# A nanobody interface on a DUF951 domain-containing protein

The surface covered by this nanobody (VHH) spans a short helix, neighbouring strands and adjoining loops of its target, a DUF951 domain-containing protein from the Terrabacteria group. All structures and binding outcomes here come from computed models of the interface, not from measurement.

Target sequence: MADRPVLELWLGDVLQLRRSHPCGANTWQVVRLGADIGLVCRGCGRRVLIERRRLESRFVRFERRGDQALSAALVPVPRDSERSP

Starting nanobody: QVQLVESGGGLVQAGGSLRLSCAASGSISNILYMGWYRQAPGKQRELVATINSGGSTVYADSVKGRFTISRDNAKNTVYLQMNSLKPEDTAVYYCRHYILPSYGLEAYWGQGTQVTVSS

A model of the two together, with the target as the first chain:
Amino acid sequence: MADRPVLELWLGDVLQLRRSHPCGANTWQVVRLGADIGLVCRGCGRRVLIERRRLESRFVRFERRGDQALSAALVPVPRDSERSP
Amino acid sequence: QVQLVESGGGLVQAGGSLRLSCAASGSISNILYMGWYRQAPGKQRELVATINSGGSTVYADSVKGRFTISRDNAKNTVYLQMNSLKPEDTAVYYCRHYILPSYGLEAYWGQGTQVTVSS
Repeated sequence: MADRPVLELWLGDVLQLRRSHPCGANTWQVVRLGADIGLVCRGCGRRVLIERRRLESRFVRFERRGDQALSAALVPVPRDSERSP
Repeated sequence: QVQLVESGGGLVQAGGSLRLSCAASGSISNILYMGWYRQAPGKQRELVATINSGGSTVYADSVKGRFTISRDNAKNTVYLQMNSLKPEDTAVYYCRHYILPSYGLEAYWGQGTQVTVSS
């Protein structure tokens, strides 16, 4: 059986997640790529770090795609993993 | 609003060097990435180099070992030192900044500076 496709994320992606943020917005922007994904709420600016698997389980759709070239150049993840902004 | 101004382009013989600068002005906060892209005639724009807020750098394979990106945070300026230039480096070079203000990631382009490398 084929594995499930991995969700490919690009820096600057704007995406919708199933749960609304308390500010009423449900759209987020990708601002960090790594072992965990950095997101910013498009409604209030709150910044969170989320595991890829958790993000994938909540993912609805992309609203706008980000910068593929920059994102491809950033793989593999920098060694500063585990530090939050 | 953020404005990006590139400088330092020009005509140079193969094997020569140029240093590009890109100064950012305006309402600047939380710059996450600064980078250089280039576009040769008839080709798609490609990433050349990027530097993040922590100083980590990434280069396209075609320029590794020849180009060095750096930044001066006090001046909100990014530089591209281009050594051992080749005719295939001929392109318009654009700087781009990714800025994270309160409400999301914003990306800005400069207007570009021409680099021409003669054989």

Residues are numbered sequentially along each chain, not by an antibody scheme. Edits are always to the binder, and each candidate is built from and compared with the working design, the best so far. The starting nanobody has no reliable modelled placement on the target.

## The helix and the L11 loop

In the first candidate, M34→R, V58→I and Y98→H, the predicted interaction with the target is greatly strengthened. A defined complex appears. In CDR2, I58 rests against the target's helical A73 and L74, a nonpolar patch suited to an aliphatic side chain. In CDR3, H98 lies against target L11, D67 and L70 and hydrogen-bonds to D67, its ring serving both greasy and polar neighbours. R34, in CDR1, makes no lasting target contact. The credit cannot be divided here, and all three edits enter the working design.

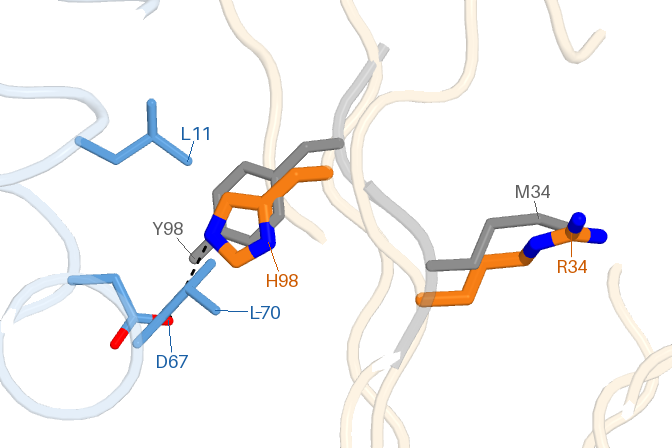
Y98→H and M34→R are shown with target L11, D67 and L70, with old side chains gray, new ones orange and target residues blue. Only one of the repeated predictions is pictured each time, with dashes for its possible hydrogen bonds; a bond that most other predictions lack is treated as absent in the text.

What N30→V, Y33→F and L105→M are predicted to do to binding is weaken it sharply. The model no longer settles on a complex. Binder N30 has no persistent contact to lose, but Y33 in CDR1 covers target L11, L70 and L74, while L105 in CDR3 meets L11 and forms a backbone hydrogen bond to Q29. Two residues sharing L11 change together, so even conservative replacements may upset the fit.

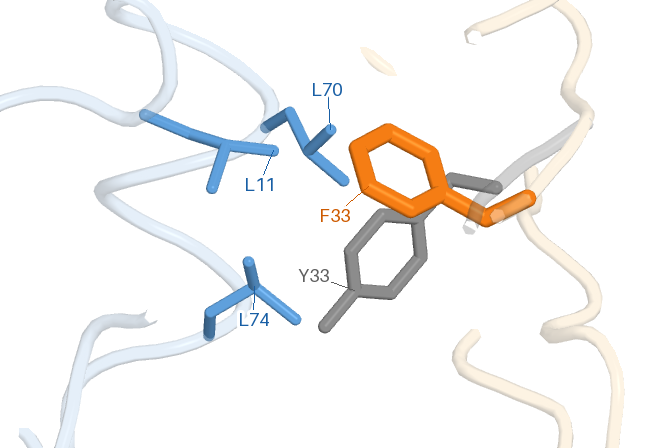
Y33→F is overlaid on the earlier pose beside target L11, L70 and L74.

## Around target D67

For the modelled complex, R96→M with S102→G is a strongly affinity-reducing change. No convincing placement remains. Both positions are in CDR3, where R96 forms a salt bridge with target D67 and S102 only grazes G45. Methionine is long but uncharged, making loss of the ion pair the likelier cause, although glycine could also loosen the loop.

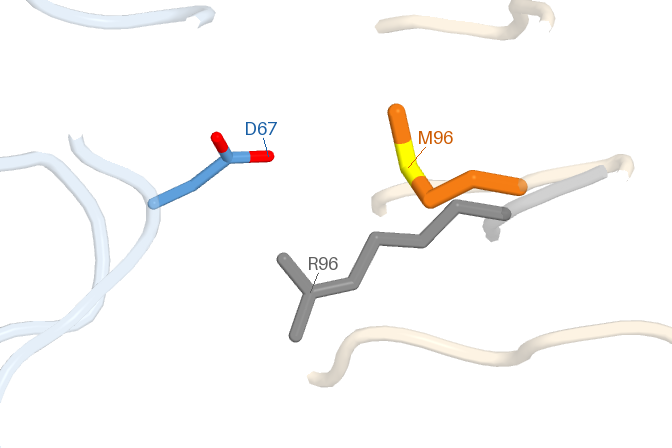
R96→M is shown with target D67.

The H98→R and L105→A candidate, set against the working design, is a much weaker predicted binder. Its position on the target is unresolved. Arginine could in principle pair with target D67, but lacks the compact ring that H98 fits between L11 and L70. Alanine also removes most of the side chain that binder L105 offers to L11.

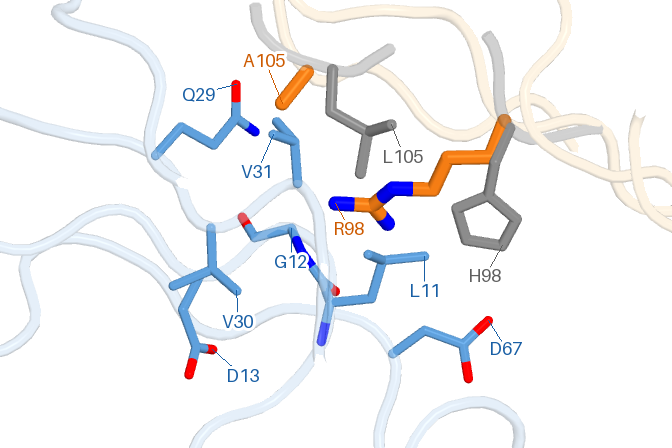
H98→R and L105→A are overlaid on the earlier pose near target L11, Q29 and D67.

According to the prediction, R96→Y and L105→N make the binder far worse at holding the target. No dependable complex emerges. Tyrosine cannot reproduce the salt bridge to target D67, and asparagine, though near leucine in size, brings a polar amide to the site beside L11. Either mismatch could be responsible.

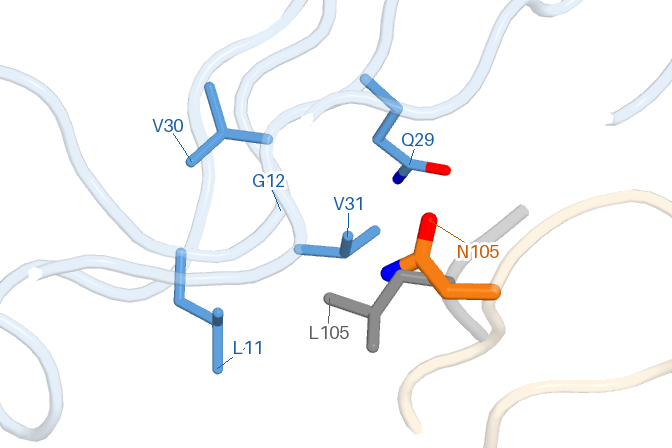
L105→N is overlaid on the earlier pose near target L11, Q29 and V31.

In the Y33→F and L100→P candidate, the computed interaction is severely weakened. The binder's placement becomes uncertain. Phenylalanine keeps the ring that faces target L11, L70 and L74, dropping only the hydroxyl. Proline replaces a CDR3 leucine that leans on target V31 and R47, and could both reduce that packing and constrain the backbone.

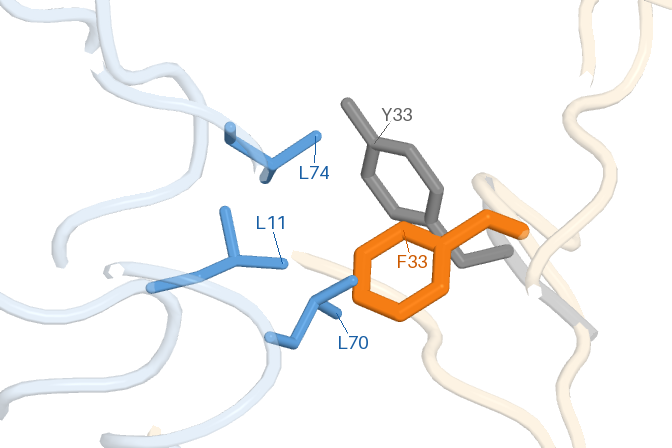
Y33→F is superimposed on the earlier pose with target L11, L70 and L74.

The predicted effect of I58→V and H98→Y, which restore two starting residues, is to weaken binding greatly. A complex is still modelled, so the losses can be traced. The shorter V58 keeps target A73 but no longer reaches L74. Y98 retains L70 and the hydrogen bond to D67 but loses L11, and the salt bridge from binder R96 to D67 disappears. The larger ring may disturb that arrangement. This candidate differs from the start only by R34, which therefore seems to help define a placement, yet falls far short of the full earlier gain.

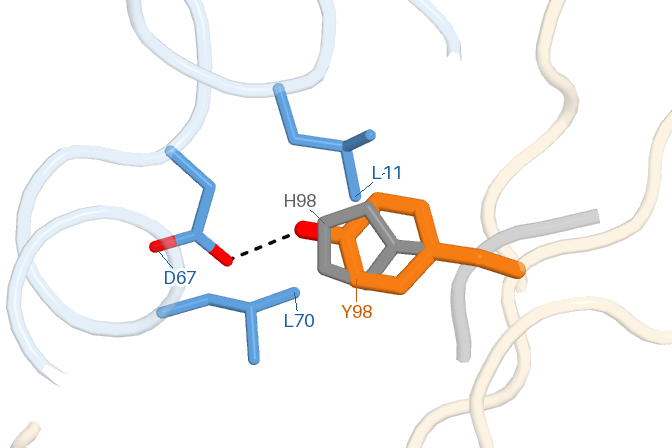
H98→Y is shown with target L11, D67 and L70.

## CDR1 and CDR2 with the flanks of CDR3

Y33→F with G104→E is, in the model, a heavily affinity-reducing change. The binder finds no clear position. G104 in CDR3 lightly brushes target Q29 and V40, where glutamate would add bulk and charge while restricting the backbone. Y33→F has now accompanied different edits with the same result, which casts suspicion on losing the hydroxyl, though the contacts do not reveal its role.

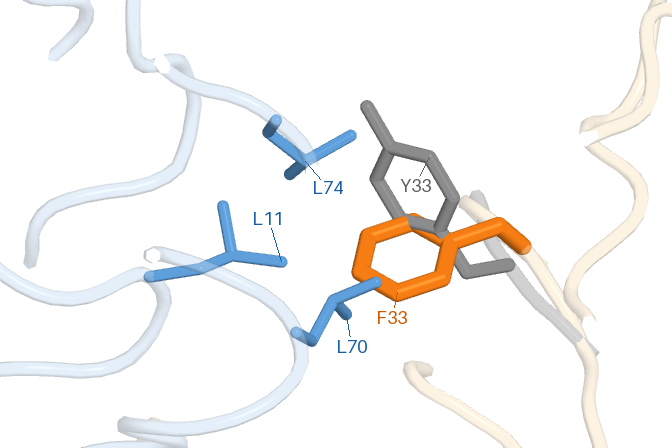
Y33→F is placed on the earlier pose next to target L11, L70 and L74.

Compared with the working design, the L32→Y, I58→L and R96→V candidate is expected to bind far more weakly. It yields no trustworthy complex. Tyrosine enlarges a CDR1 residue that only skims target V31, leucine shifts the branch point of the side chain facing A73 and L74, and valine removes the charge opposite D67. The last is the most obvious chemical loss, but is not isolated.

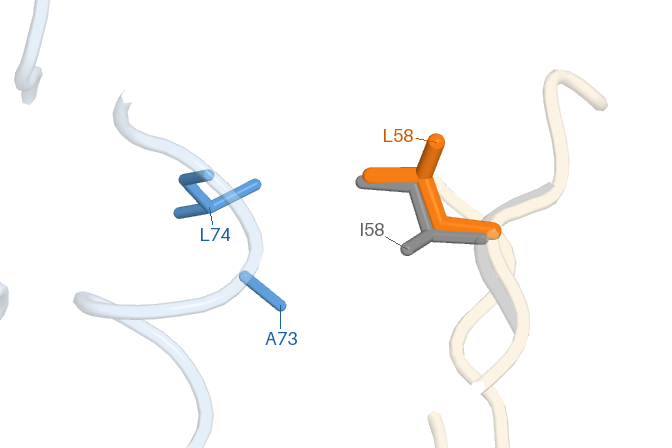
I58→L is overlaid on the earlier pose beside target A73 and L74.

The prediction for I58→L with R96→D is a binder much worse at holding the target. Placement is again undetermined. Aspartate puts a negative charge where arginine pairs with target D67, plausibly turning attraction into repulsion. That obscures whether leucine could serve against A73 and L74.

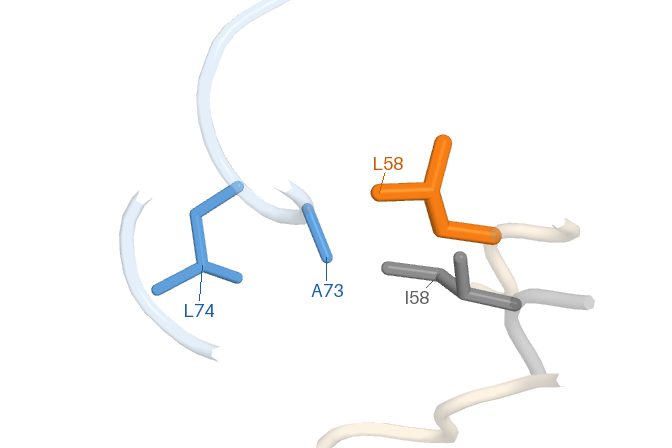
I58→L is shown with target A73 and L74.

## CDR3 along the strands and the R42 loop

With H98→Y and L105→N, the modelled interaction is greatly weakened. No reliable complex forms. Both original residues touch target L11. Tyrosine at 98 has already been seen without that contact, and asparagine is a poor partner for leucine, so the pair may leave L11 inadequately covered.

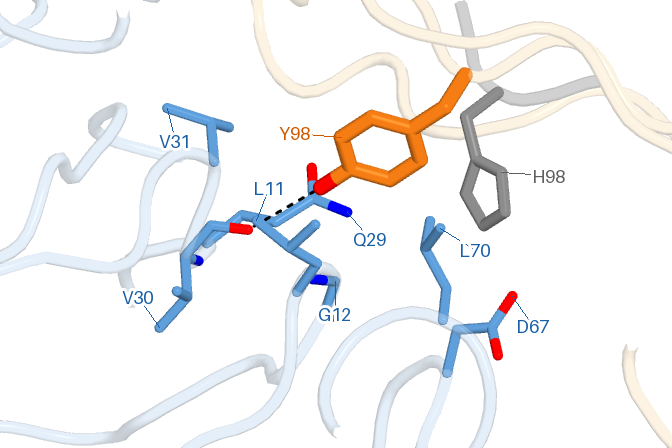
H98→Y is shown with target residues including L11, D67 and L70.

What G104→M and L105→F do to predicted binding is weaken it, plainly but less drastically. The complex persists. M104 trades glancing contacts with target Q29 and V40 for one with R42. F105 lies against G12, Q29 and V31, but gives up L11 and the backbone hydrogen bond to Q29. Binder H98 also loses L11. The larger side chains appear to shift the loop, and the new packing does not compensate.

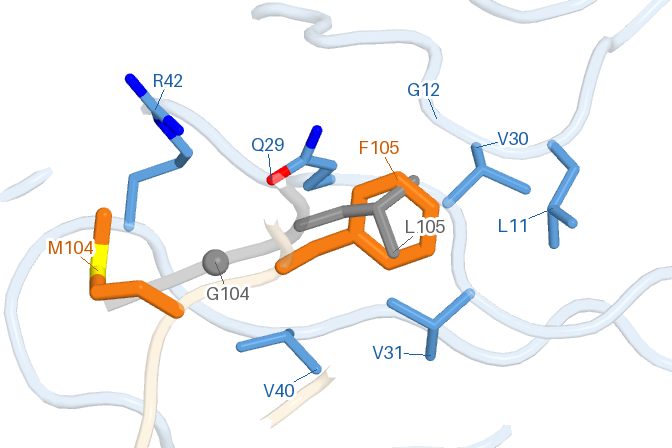
L105→F and G104→M are shown with target residues including L11, Q29, V31 and R42.

For the computed complex, S102→L with L105→T is a strongly affinity-reducing change. The model cannot place the binder with confidence. Leucine adds bulk at a light contact with target G45, while the shorter, more polar threonine probably serves L11 less well than L105 does.

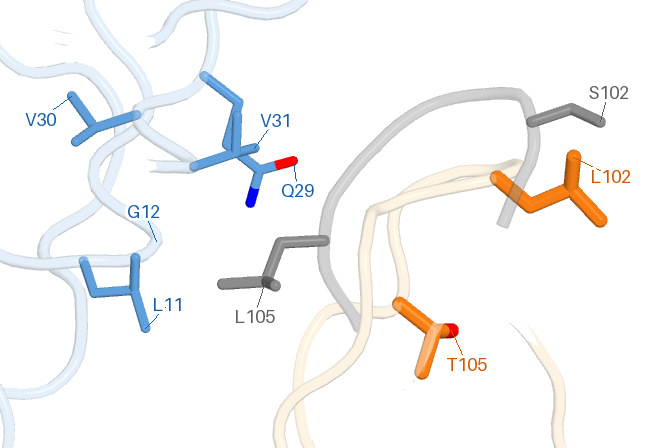
L105→T and S102→L are overlaid on the earlier pose near target L11, Q29 and V31.

The R96→V and L105→F candidate is a far weaker predicted binder than the working design. It has no settled position. Valine cannot form the salt bridge to target D67, and phenylalanine alters the residue beside L11. Because F105 still allows a complex when paired with M104, the comparison points toward R96, without proving it.

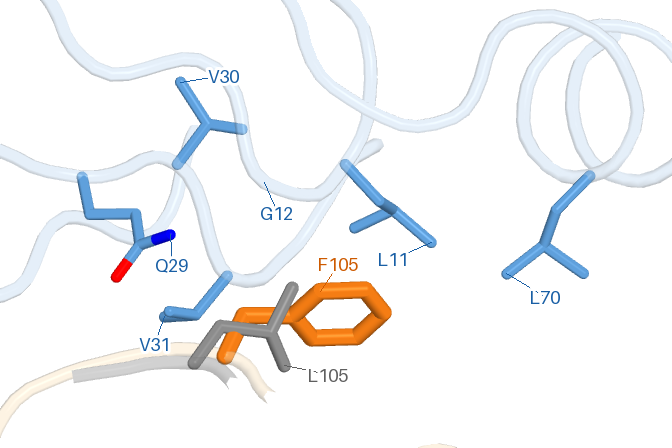
L105→F is shown with target residues including L11, Q29 and V31.

According to the model, N52→D and P101→R make the binder better at holding the target. Position 52 in CDR2 has no steady target contact before or after, and R101 in CDR3 loses the proline's faint touch on target R47. The contacts do not explain the gain, though altered loop conformation or charge distribution might. Both edits join the working design.

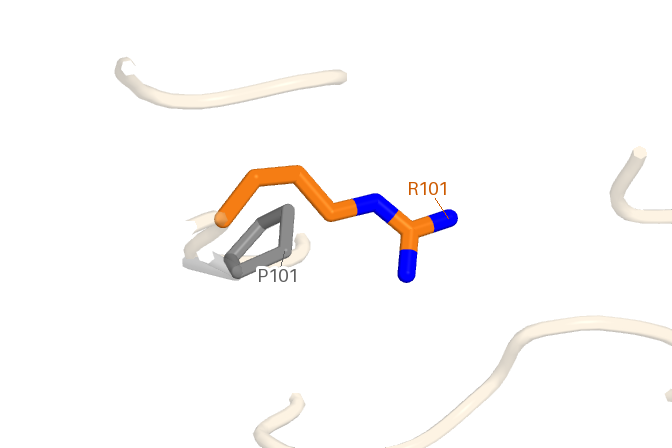
P101→R is shown, with no target residue close enough to be drawn.

In the S102→D and L105→Q candidate, the predicted interaction is sharply weakened. No well-defined complex survives. Binder S102 now lightly touches target V40 and G45, which offer no obvious partner for a carboxylate. L105 rests on L11 and Q29, with its backbone bonded to Q29. Glutamine could keep that backbone bond in principle, but offers less nonpolar surface.

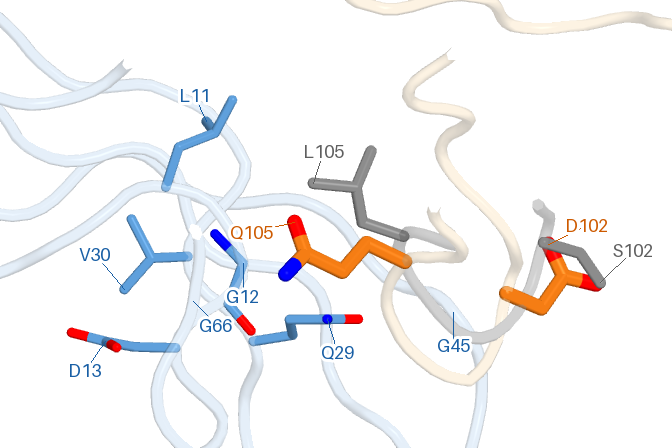
L105→Q and S102→D are overlaid on the earlier pose near target L11, Q29 and G45.

The computed effect of Y103→L and E106→D, both in CDR3, is to strengthen binding. L103 keeps the tyrosine's backbone hydrogen bond to target R42 and adds packing against C44, whose sulfur-containing side chain suits an aliphatic neighbour. Position 106 makes no sustained target contact as either acid. The C44 contact is the visible explanation, although the edits are not separated. Both are carried forward.

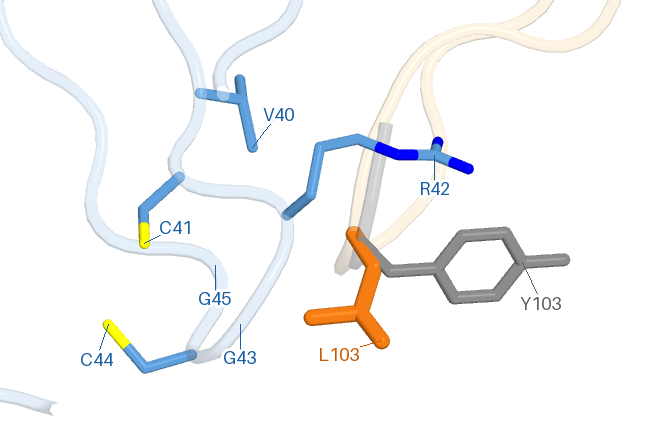
Y103→L is shown with target V40 through G45, including R42 and C44.

## CDR1 and CDR2 against the helix

N30→V with Y33→R is predicted to be a severely affinity-reducing change. The binder's position becomes indeterminate. N30 again has no stable contact, whereas arginine replaces the aromatic ring over target L11, L70 and L74. A charged group is probably unwelcome among these leucines.

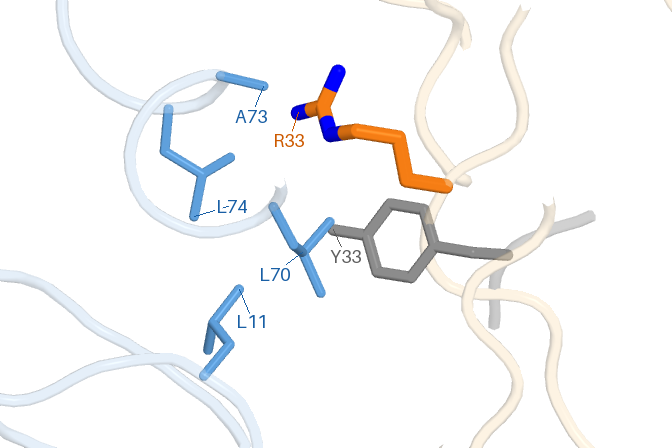
Y33→R is shown with target L11, L70, A73 and L74.

The L32→Y and I58→Y candidate, set against the working design, is a much weaker binder in the prediction. A complex remains, with Y32 only brushing target V31, as leucine does, and now R47. Y58 keeps A73 but loses L74, and binder H98 loses L11. Valine at 58 also misses L74, suggesting that shape matters more than size there.

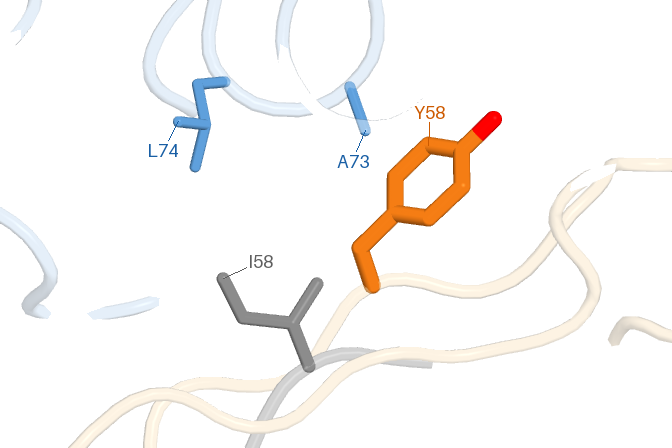
I58→Y is shown with target A73 and L74.

## The interface as a whole

The best design overall carries M34→R, N52→D, V58→I, Y98→H, P101→R, Y103→L and E106→D. It has a confidently modelled interface and is predicted to bind far better than the start.

Final nanobody: QVQLVESGGGLVQAGGSLRLSCAASGSISNILYRGWYRQAPGKQRELVATIDSGGSTIYADSVKGRFTISRDNAKNTVYLQMNSLKPEDTAVYYCRHHILRSLGLDAYWGQGTQVTVSS

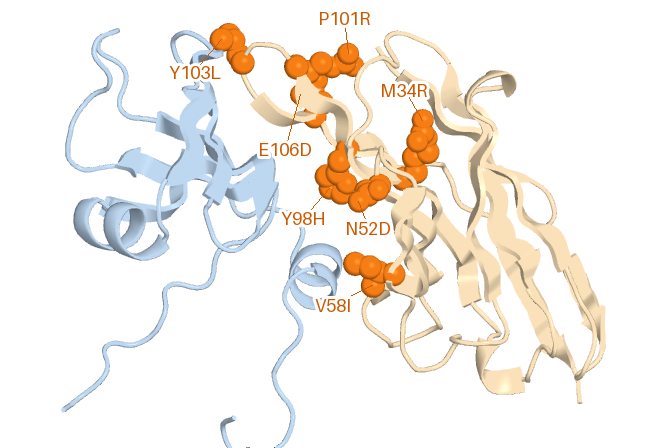
The final complex is shown with the target pale blue, the binder pale orange and side chains that differ from the start as orange spheres.

The predictions favor close nonpolar coverage of target L11 and the helix. Binder Y33 supplies an aromatic ring over L11, L70 and L74, I58 a branched aliphatic side chain for A73 and L74, and L105 a leucine for L11. Framework L47 adds packing on A69 and L70, and CDR2 T50 on L70. Target D67 is best served by a positive charge and hydrogen-bonding partners: R96, framework Y37 and the compact H98, which also reaches L11 and L70.

Along CDR3, the models favor leucines at 100, against target V31 and R47, and at 103, against C44, with backbone hydrogen bonds from 103 to R42 and from 105 to Q29. Small residues at 102 and 104 are retained.

Because every candidate combines edits, the cautions are inferences. The predictions argue against neutral or acidic residues at binder position 96, larger side chains at 98, replacing Y33 or I58 even conservatively, proline at 100, and smaller, polar or aromatic substitutes for L105. They favor a binder that keeps L11 covered and D67 paired at the same time.